Scientist: The target is a bacterial phage integrase: MTPLRQRMLEDMGIRNFAENTQLSYVQQVSAFARYFDRSPEELGPEQVRVYQSHLVQTKKLAPSSVGTATAALRFLYRVTLKRDWR

The starting nanobody, numbered sequentially along its chain, is: EVQLVESGGGLVQPGRSLTLSCAASGFSFAFSALGWYRQAPGKQRELVAAILVAETNYADSVKGRFTISRDNAKNSIYLQMNSLRPEDTALYYCAKEGDGPPSFLFRGEFDYWGQGTQVTVSS

Predicted complex (target, then binder):
């Protein structure tokens, strides 16, 4: 397992996230990373904004679905990568 | 200790179907990237299909005919192979991603392999 994915899982496990929530978050981060074909460590707030716009405008996802993707990315960057983004 | 045990290979006629199985142990199965590779005689190993959680990737040569799936309760992945052709004849390996660079992505770099199961498609 890649080190970043392992760290994210450990952080979610410490917080007692349900397994389905952990699976959903891993899936959402994987989709984000695939969209840019780069590790999330190499991406930043601008890429997150671009991706959110893509989900809304191109994929036309409902607000709740966009919210889930946003929550997963916020967790990765704030908790696992310890980056204090607004 | 990563262990990967393939099964389900055999001799089949063109146009028929097979399902391969891979039982896995020794790692966090649900959150690891896993896949199927194949190697025909005299050729390099090639990726057939890969899965991370629910995200799948397929070689162009098998799209629409093969389906990878996983069952986290059984620590197993499967390869459903439909519309088999003679060129699908190969040794099929189950594979697990390595512990490589701090990438979140599944990059198709697999470091752990099973023994393989032979699939032969012949008249």
């Amino acid at each position: 397992m890649t080190p970043l994915r392992q760290r994210m899982l450990e952080d979610m496990g410490i917080r007692n996230f349900a397994e389905n929530t952990q699976l959903s978050y891993v899936q959402q981060v994987s989709a984000f990373a695939r969209y840019f074909d780069r590790s999330p460590e190499e991406l930043g707030p601008e890429q997150v904004r671009v991706y959110q716009s893509h989900l809304v405008q191109t994929k036309k996802l409902a607000p709740s679905s966009v919210g889930t993707a946003t929550a997963a990315l916020r967790f990765l960057y704030r908790v696992t990568l310890k980056r204090d983004w607004r | 200790e990563v262990q990967l045990v393939e099964s389900g290979g055999g001799l089949v006629q063109p146009g028929r179907s097979l399902t391969l199985s891979c039982a896995a142990s020794g790692f966090s199965f649900a959150f690891s990237a896993l896949g199927w590779y194949r190697q025909a005689p005299g050729k390099q190993r090639e990726l057939v299909a890969a899965i991370l959680v629910a995200e799948t990737n397929y070689a162009d040569s098998v799209k629409g005919r093969f389906t990878i799936s996983r069952d986290n309760a059984k620590n197993s992945i499967y390869l459903q192979m439909n519309s088999l052709r003679p060129e699908d004849t190969a040794l099929y390996y189950c594979a697990k991603e390595g512990d490589g660079p701090p990438s979140f992505l599944f990059r198709g770099e697999f470091d752990y392999w099973g023994q393989g199961t032979q699939v032969t498609v012949s008249s």

All structures and binding changes here are computed predictions, not measurements.

True or false: compared with the starting nanobody, L52W/S103N changes binding very little.

Colleague: False; predicted binding deteriorates. Binder L52 in CDR2 rests against target R5, and S103 in CDR3 makes a backbone hydrogen bond to target T2. Tryptophan may be too bulky, but the mutant has no reliable pose, and neither mutation can be singled out.

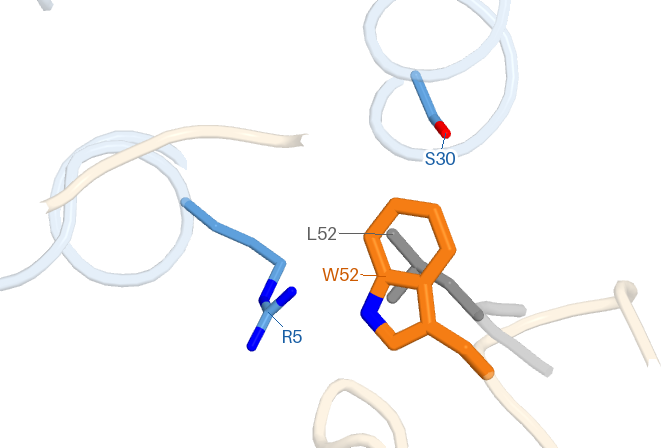
L52W beside target R5 and S30, with the old side chain gray, the new one orange and target residues blue. Only one of the repeated predictions is pictured each time, with dashes for its possible hydrogen bonds; the text goes by what most predictions agree on, which may be fewer bonds.

Scientist: True or false: relative to the start, S32N/V53I/P101E would favor binding.

Colleague: False; it is predicted to disfavor binding. Binder V53 fits against target L23, V26 and Q27, while binder S32 and P101 only graze the target's first few residues. The mutant's placement is uncertain, so contacts don't reveal the cause.

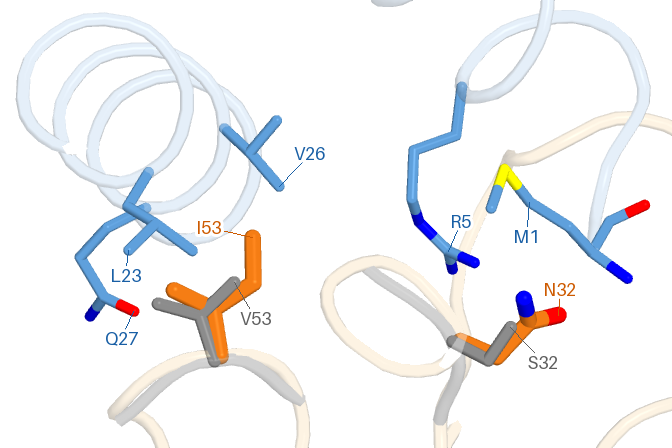
V53I and S32N, overlaid on the earlier pose, near target M1, R5, L23, V26 and Q27.

Scientist: Does E97R/F104S bring about stronger binding?

Colleague: No, modelled binding weakens sharply. Binder E97 forms a salt bridge with target R5, and F104 fills a largely hydrophobic pocket of target L4, R5, M8, V26, V29, S30 and P40. No dependable pose emerges, but arginine could repel target R5, and serine is probably too small and polar for that pocket.

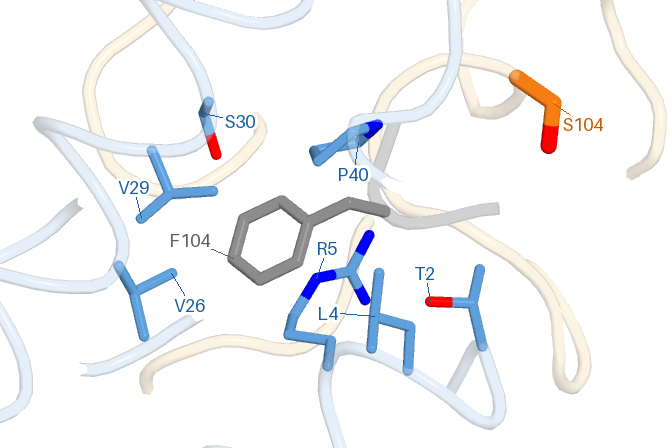
F104S, overlaid on the earlier pose, among target L4, R5, V26, V29 and P40.

Scientist: Is S32N alone an upgrade?

Colleague: Yes, a predicted upgrade, and it becomes the incumbent. In CDR1, serine only brushes target M1 and R5, whereas the longer asparagine settles against target M1. This suggests that the earlier triple mutant's setback involves V53I, P101E or both.

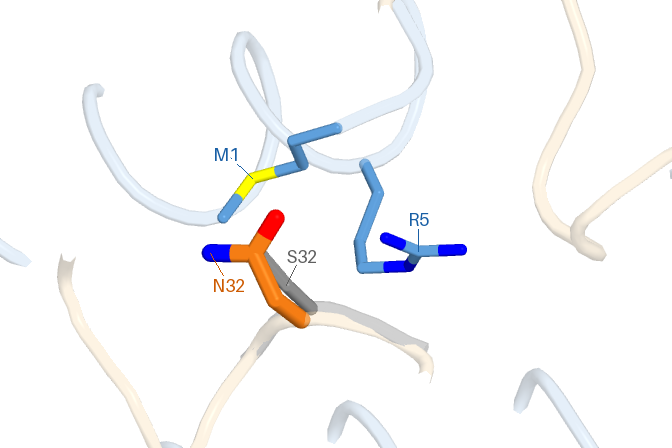
S32N beside target M1 and R5.

Scientist: Consider L52D. Does it raise, lower or preserve binding?

Colleague: It lowers predicted binding greatly. Aspartate might seem a natural partner for target R5, yet the mutant finds no convincing pose. Leucine's nonpolar packing against that arginine probably matters more than an opposite charge.

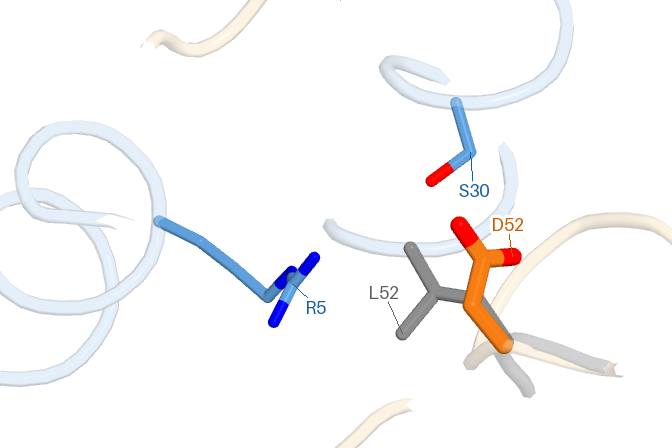
L52D, overlaid on the earlier pose, near target R5 and S30.

Scientist: Does L52T compromise recognition of the target?

Colleague: Yes, predicted recognition is badly compromised. The new contacts are uncertain, but threonine is neutral, so charge alone can't explain this position. Being shorter and more polar, it may fail to replace leucine against target R5.

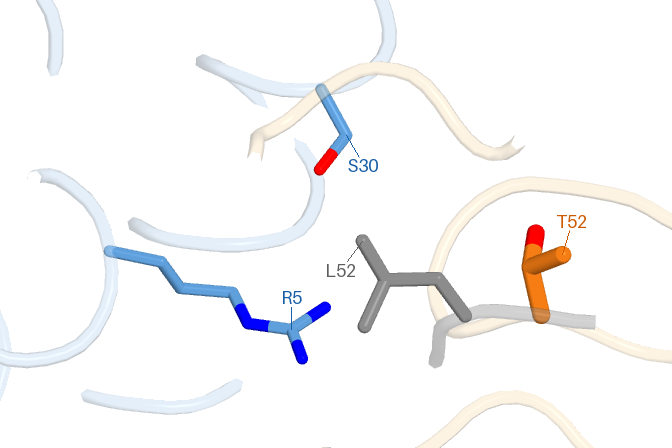
L52T beside target R5 and S30.

Scientist: True or false: compared with the incumbent, V53L/E55L changes binding very little.

Colleague: False; computed binding deteriorates severely. In CDR2, V53 lies against target V26 and Q27, and E55 makes a backbone hydrogen bond to target Q27. The leucines might disturb the loop's fit, though there is no trustworthy pose to check.

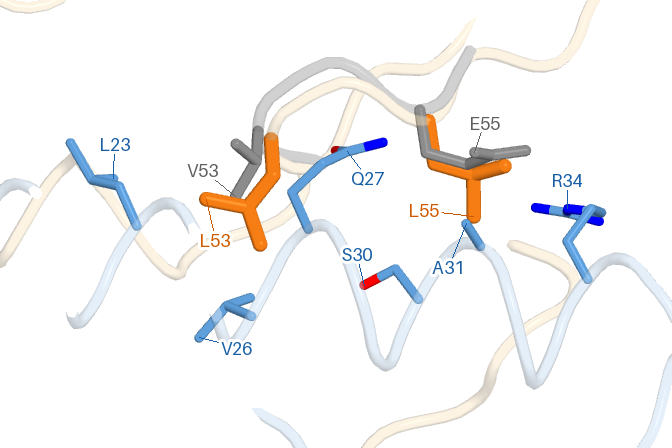
V53L and E55L, overlaid on the earlier pose, near target V26, Q27, S30 and R34.

Scientist: True or false: relative to the incumbent, E55L/L105G would favor binding.

Colleague: False; it is expected to disfavor binding strongly. Binder L105 covers target S30, A33 and R34, and glycine removes that side chain and may loosen CDR3. The mutant can't be placed reliably. E55L features in both of these losses, but never alone.

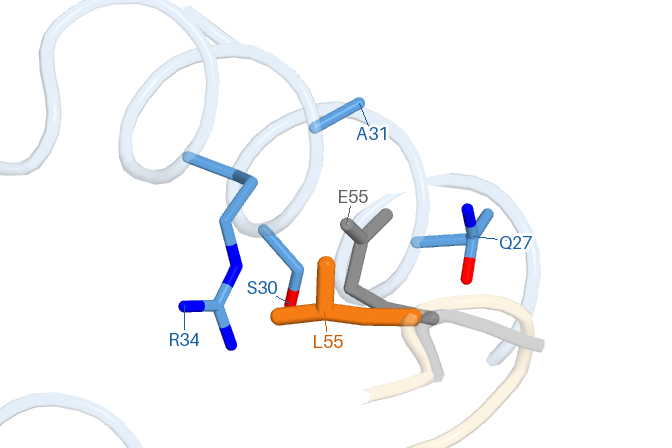
E55L, overlaid on the earlier pose, near target Q27, S30, A31 and R34.

Scientist: Does F31E/L52T/A54Y bring about stronger binding than the incumbent's?

Colleague: No, predicted binding is far weaker. Binder F31 nestles among target L9, Q22, L23 and V26, an unlikely home for glutamate, and A54 makes a backbone hydrogen bond to target Q27. The new pose is unresolved, and since L52T is very damaging alone, the other mutations' cost is unknown.

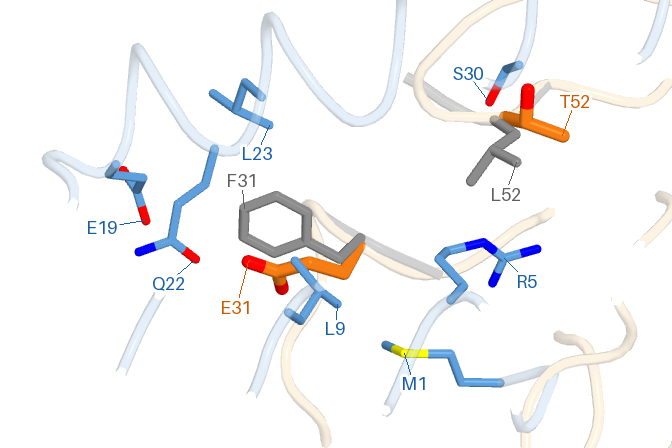
F31E and L52T, overlaid on the earlier pose, near target R5, L9, Q22, L23 and S30.

Scientist: Is S103F an upgrade?

Colleague: No, more of a predicted sidegrade, so the incumbent stays. Serine's backbone hydrogen bond to target T2 gives way to one with target R5, and F103 enters the pocket that binder F104 fills in the starting design. The loop apparently shifts, trading one phenylalanine for another with little net effect.

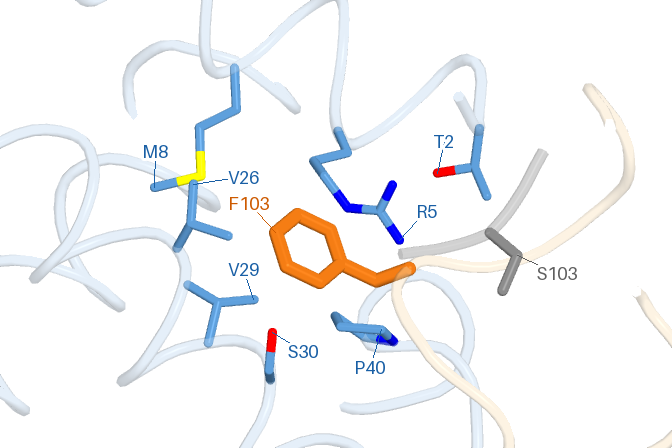
S103F among target T2, R5, M8, V26, V29 and P40.

Scientist: Consider V53H/P101N/P102G. Does it raise, lower or preserve binding?

Colleague: It lowers modelled binding. H53 keeps valine's contacts with target V26 and Q27 and adds a hydrogen bond to target S30. Binder L105 gains contact with target D37, while binder positions 101 and 102 remain peripheral. These contacts don't explain the decline; perhaps losing two prolines makes CDR3 too flexible.

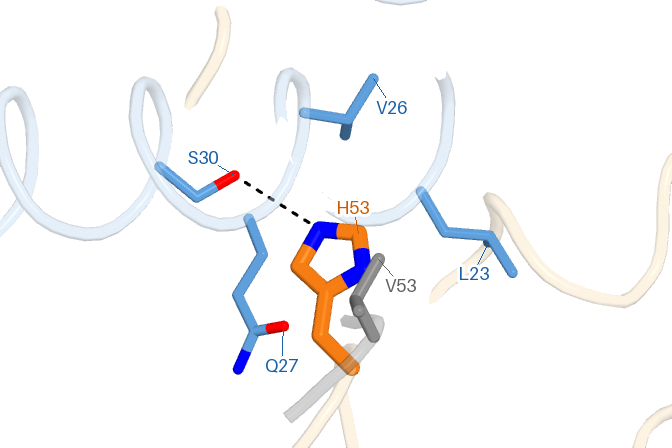
V53H beside target L23, V26, Q27 and S30.

Scientist: Does N32W/S103L compromise recognition?

Colleague: Yes, predicted recognition suffers heavily. Binder N32 and S103 meet target M1 and T2 respectively, and their replacements have no clear placement. Since position 103 tolerates phenylalanine, crowding by W32 is plausible, though unproven.

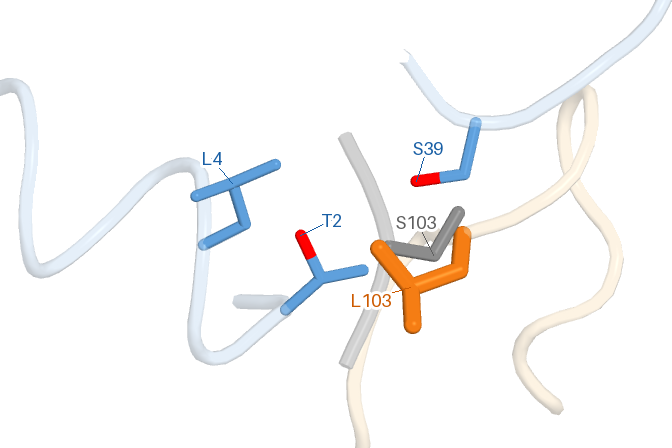
S103L, overlaid on the earlier pose, near target T2, L4 and S39.

Scientist: True or false: compared with the incumbent, N32H/L52F changes binding very little.

Colleague: False; computed binding deteriorates steeply. Rings replace the side chains touching target M1 and R5. Either might fit poorly, but without a credible pose that remains a guess.

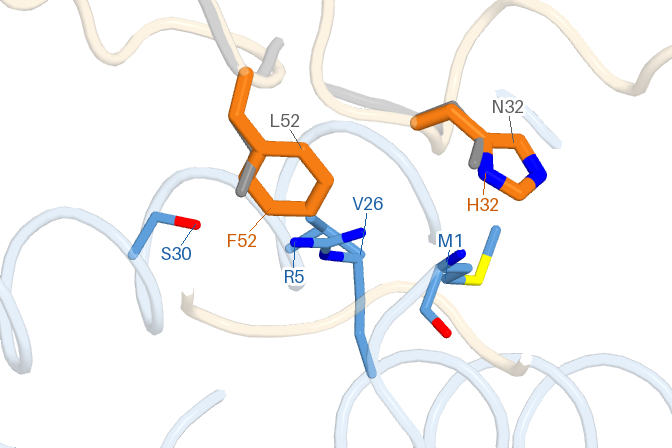
N32H and L52F, overlaid on the earlier pose, near target M1, R5, V26 and S30.

Scientist: True or false: relative to the incumbent, A33S/N57D/P101A would favor binding.

Colleague: True, by prediction, and all three are carried forward. Binder N57 only skims target R34, whereas D57 forms a salt bridge with it. Binder positions 33 and 101 stay marginal. Elsewhere, binder L52 reaches target V26, and S103 gains a hydrogen bond to target T2 and contact with target L4, while binder G98 loses its backbone bond to target M1. The salt bridge is an appealing explanation, but no mutant isolates it.

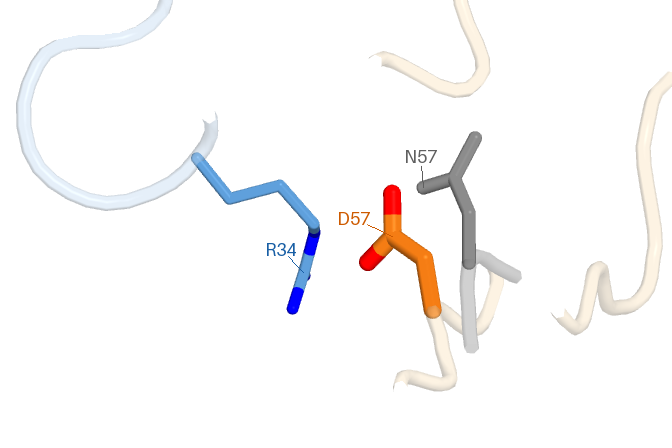
N57D beside target R34.

Scientist: Does D99V/S103T bring about stronger binding than the new incumbent's?

Colleague: No, predicted binding weakens. Binder D99 hydrogen-bonds to the backbone of target M1, which valine's side chain cannot do. T103 retains serine's contacts with target T2 and L4, so D99V is the likelier cause.

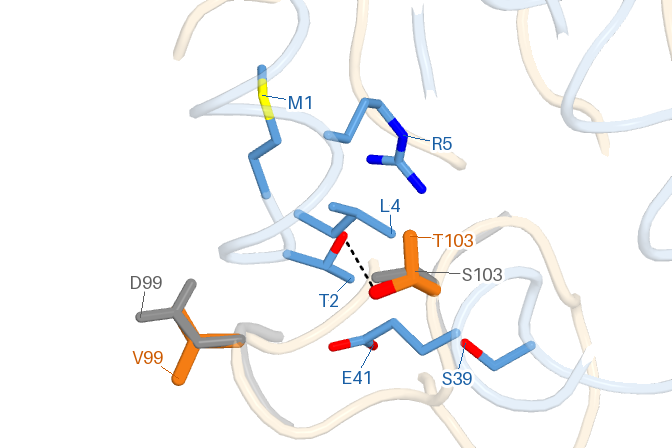
D99V and S103T near target M1, T2, L4 and R5.

Scientist: Is E55D/D57N an upgrade?

Colleague: Yes, a predicted upgrade, and both are kept. Binder E55 hydrogen-bonds to target Q27 and forms a salt bridge with target R34. The shorter D55 leaves target Q27, keeps the bridge, and hydrogen-bonds to target S30 and the backbone of target A31. The restored N57 rests against target R34 without a bridge, so one well-placed acid may suffice.

Binder L52 gains contact with target S30, and G98 recovers its bond to target M1. Meanwhile, binder S103 loses its hydrogen bond to target T2 and contact with target L4, and F104 loses a backbone bond to target S30.

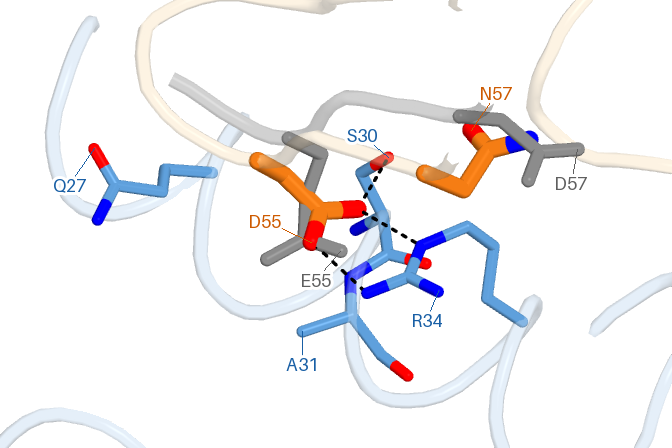
E55D and D57N near target Q27, S30, A31 and R34.

Scientist: Which design is best overall?

Colleague: The one carrying S32N/A33S/E55D/P101A, predicted to bind far better than the start: EVQLVESGGGLVQPGRSLTLSCAASGFSFAFNSLGWYRQAPGKQRELVAAILVADTNYADSVKGRFTISRDNAKNSIYLQMNSLRPEDTALYYCAKEGDGAPSFLFRGEFDYWGQGTQVTVSS

Its interface is modelled with confidence, and binder F106 now occupies the pocket originally filled by F104.

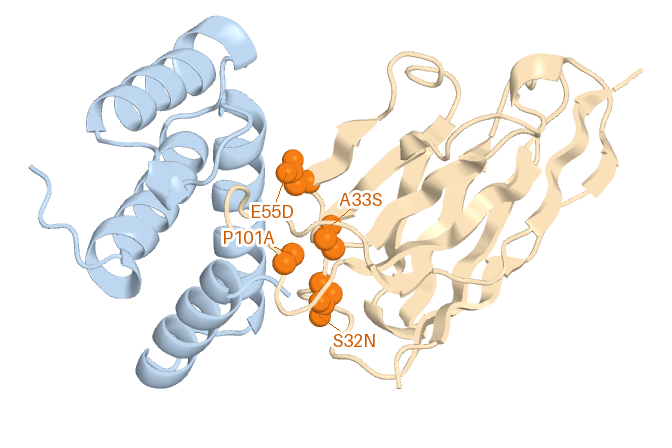
The final complex, with the target pale blue, the binder pale orange and side chains differing from the start as orange spheres.

Scientist: What does this target want from a binder?

Colleague: The predictions favor a CDR3 phenylalanine in the pocket around target L4, M8, V29 and P40, with binder F31, L52 and V53 providing nonpolar packing around target R5, L23 and V26. They also favor polar partners at the edges: binder N32 and D99 for target M1, E97 for target R5, and D55 with N57 for target R34.

They argue most directly against short polar residues at binder position 52. From combined mutations only, they also discourage rings at binder positions 32 and 52, stripping the large side chains from 104 or 105, and replacing the acids at 55, 97 or 99 with nonpolar or positive residues.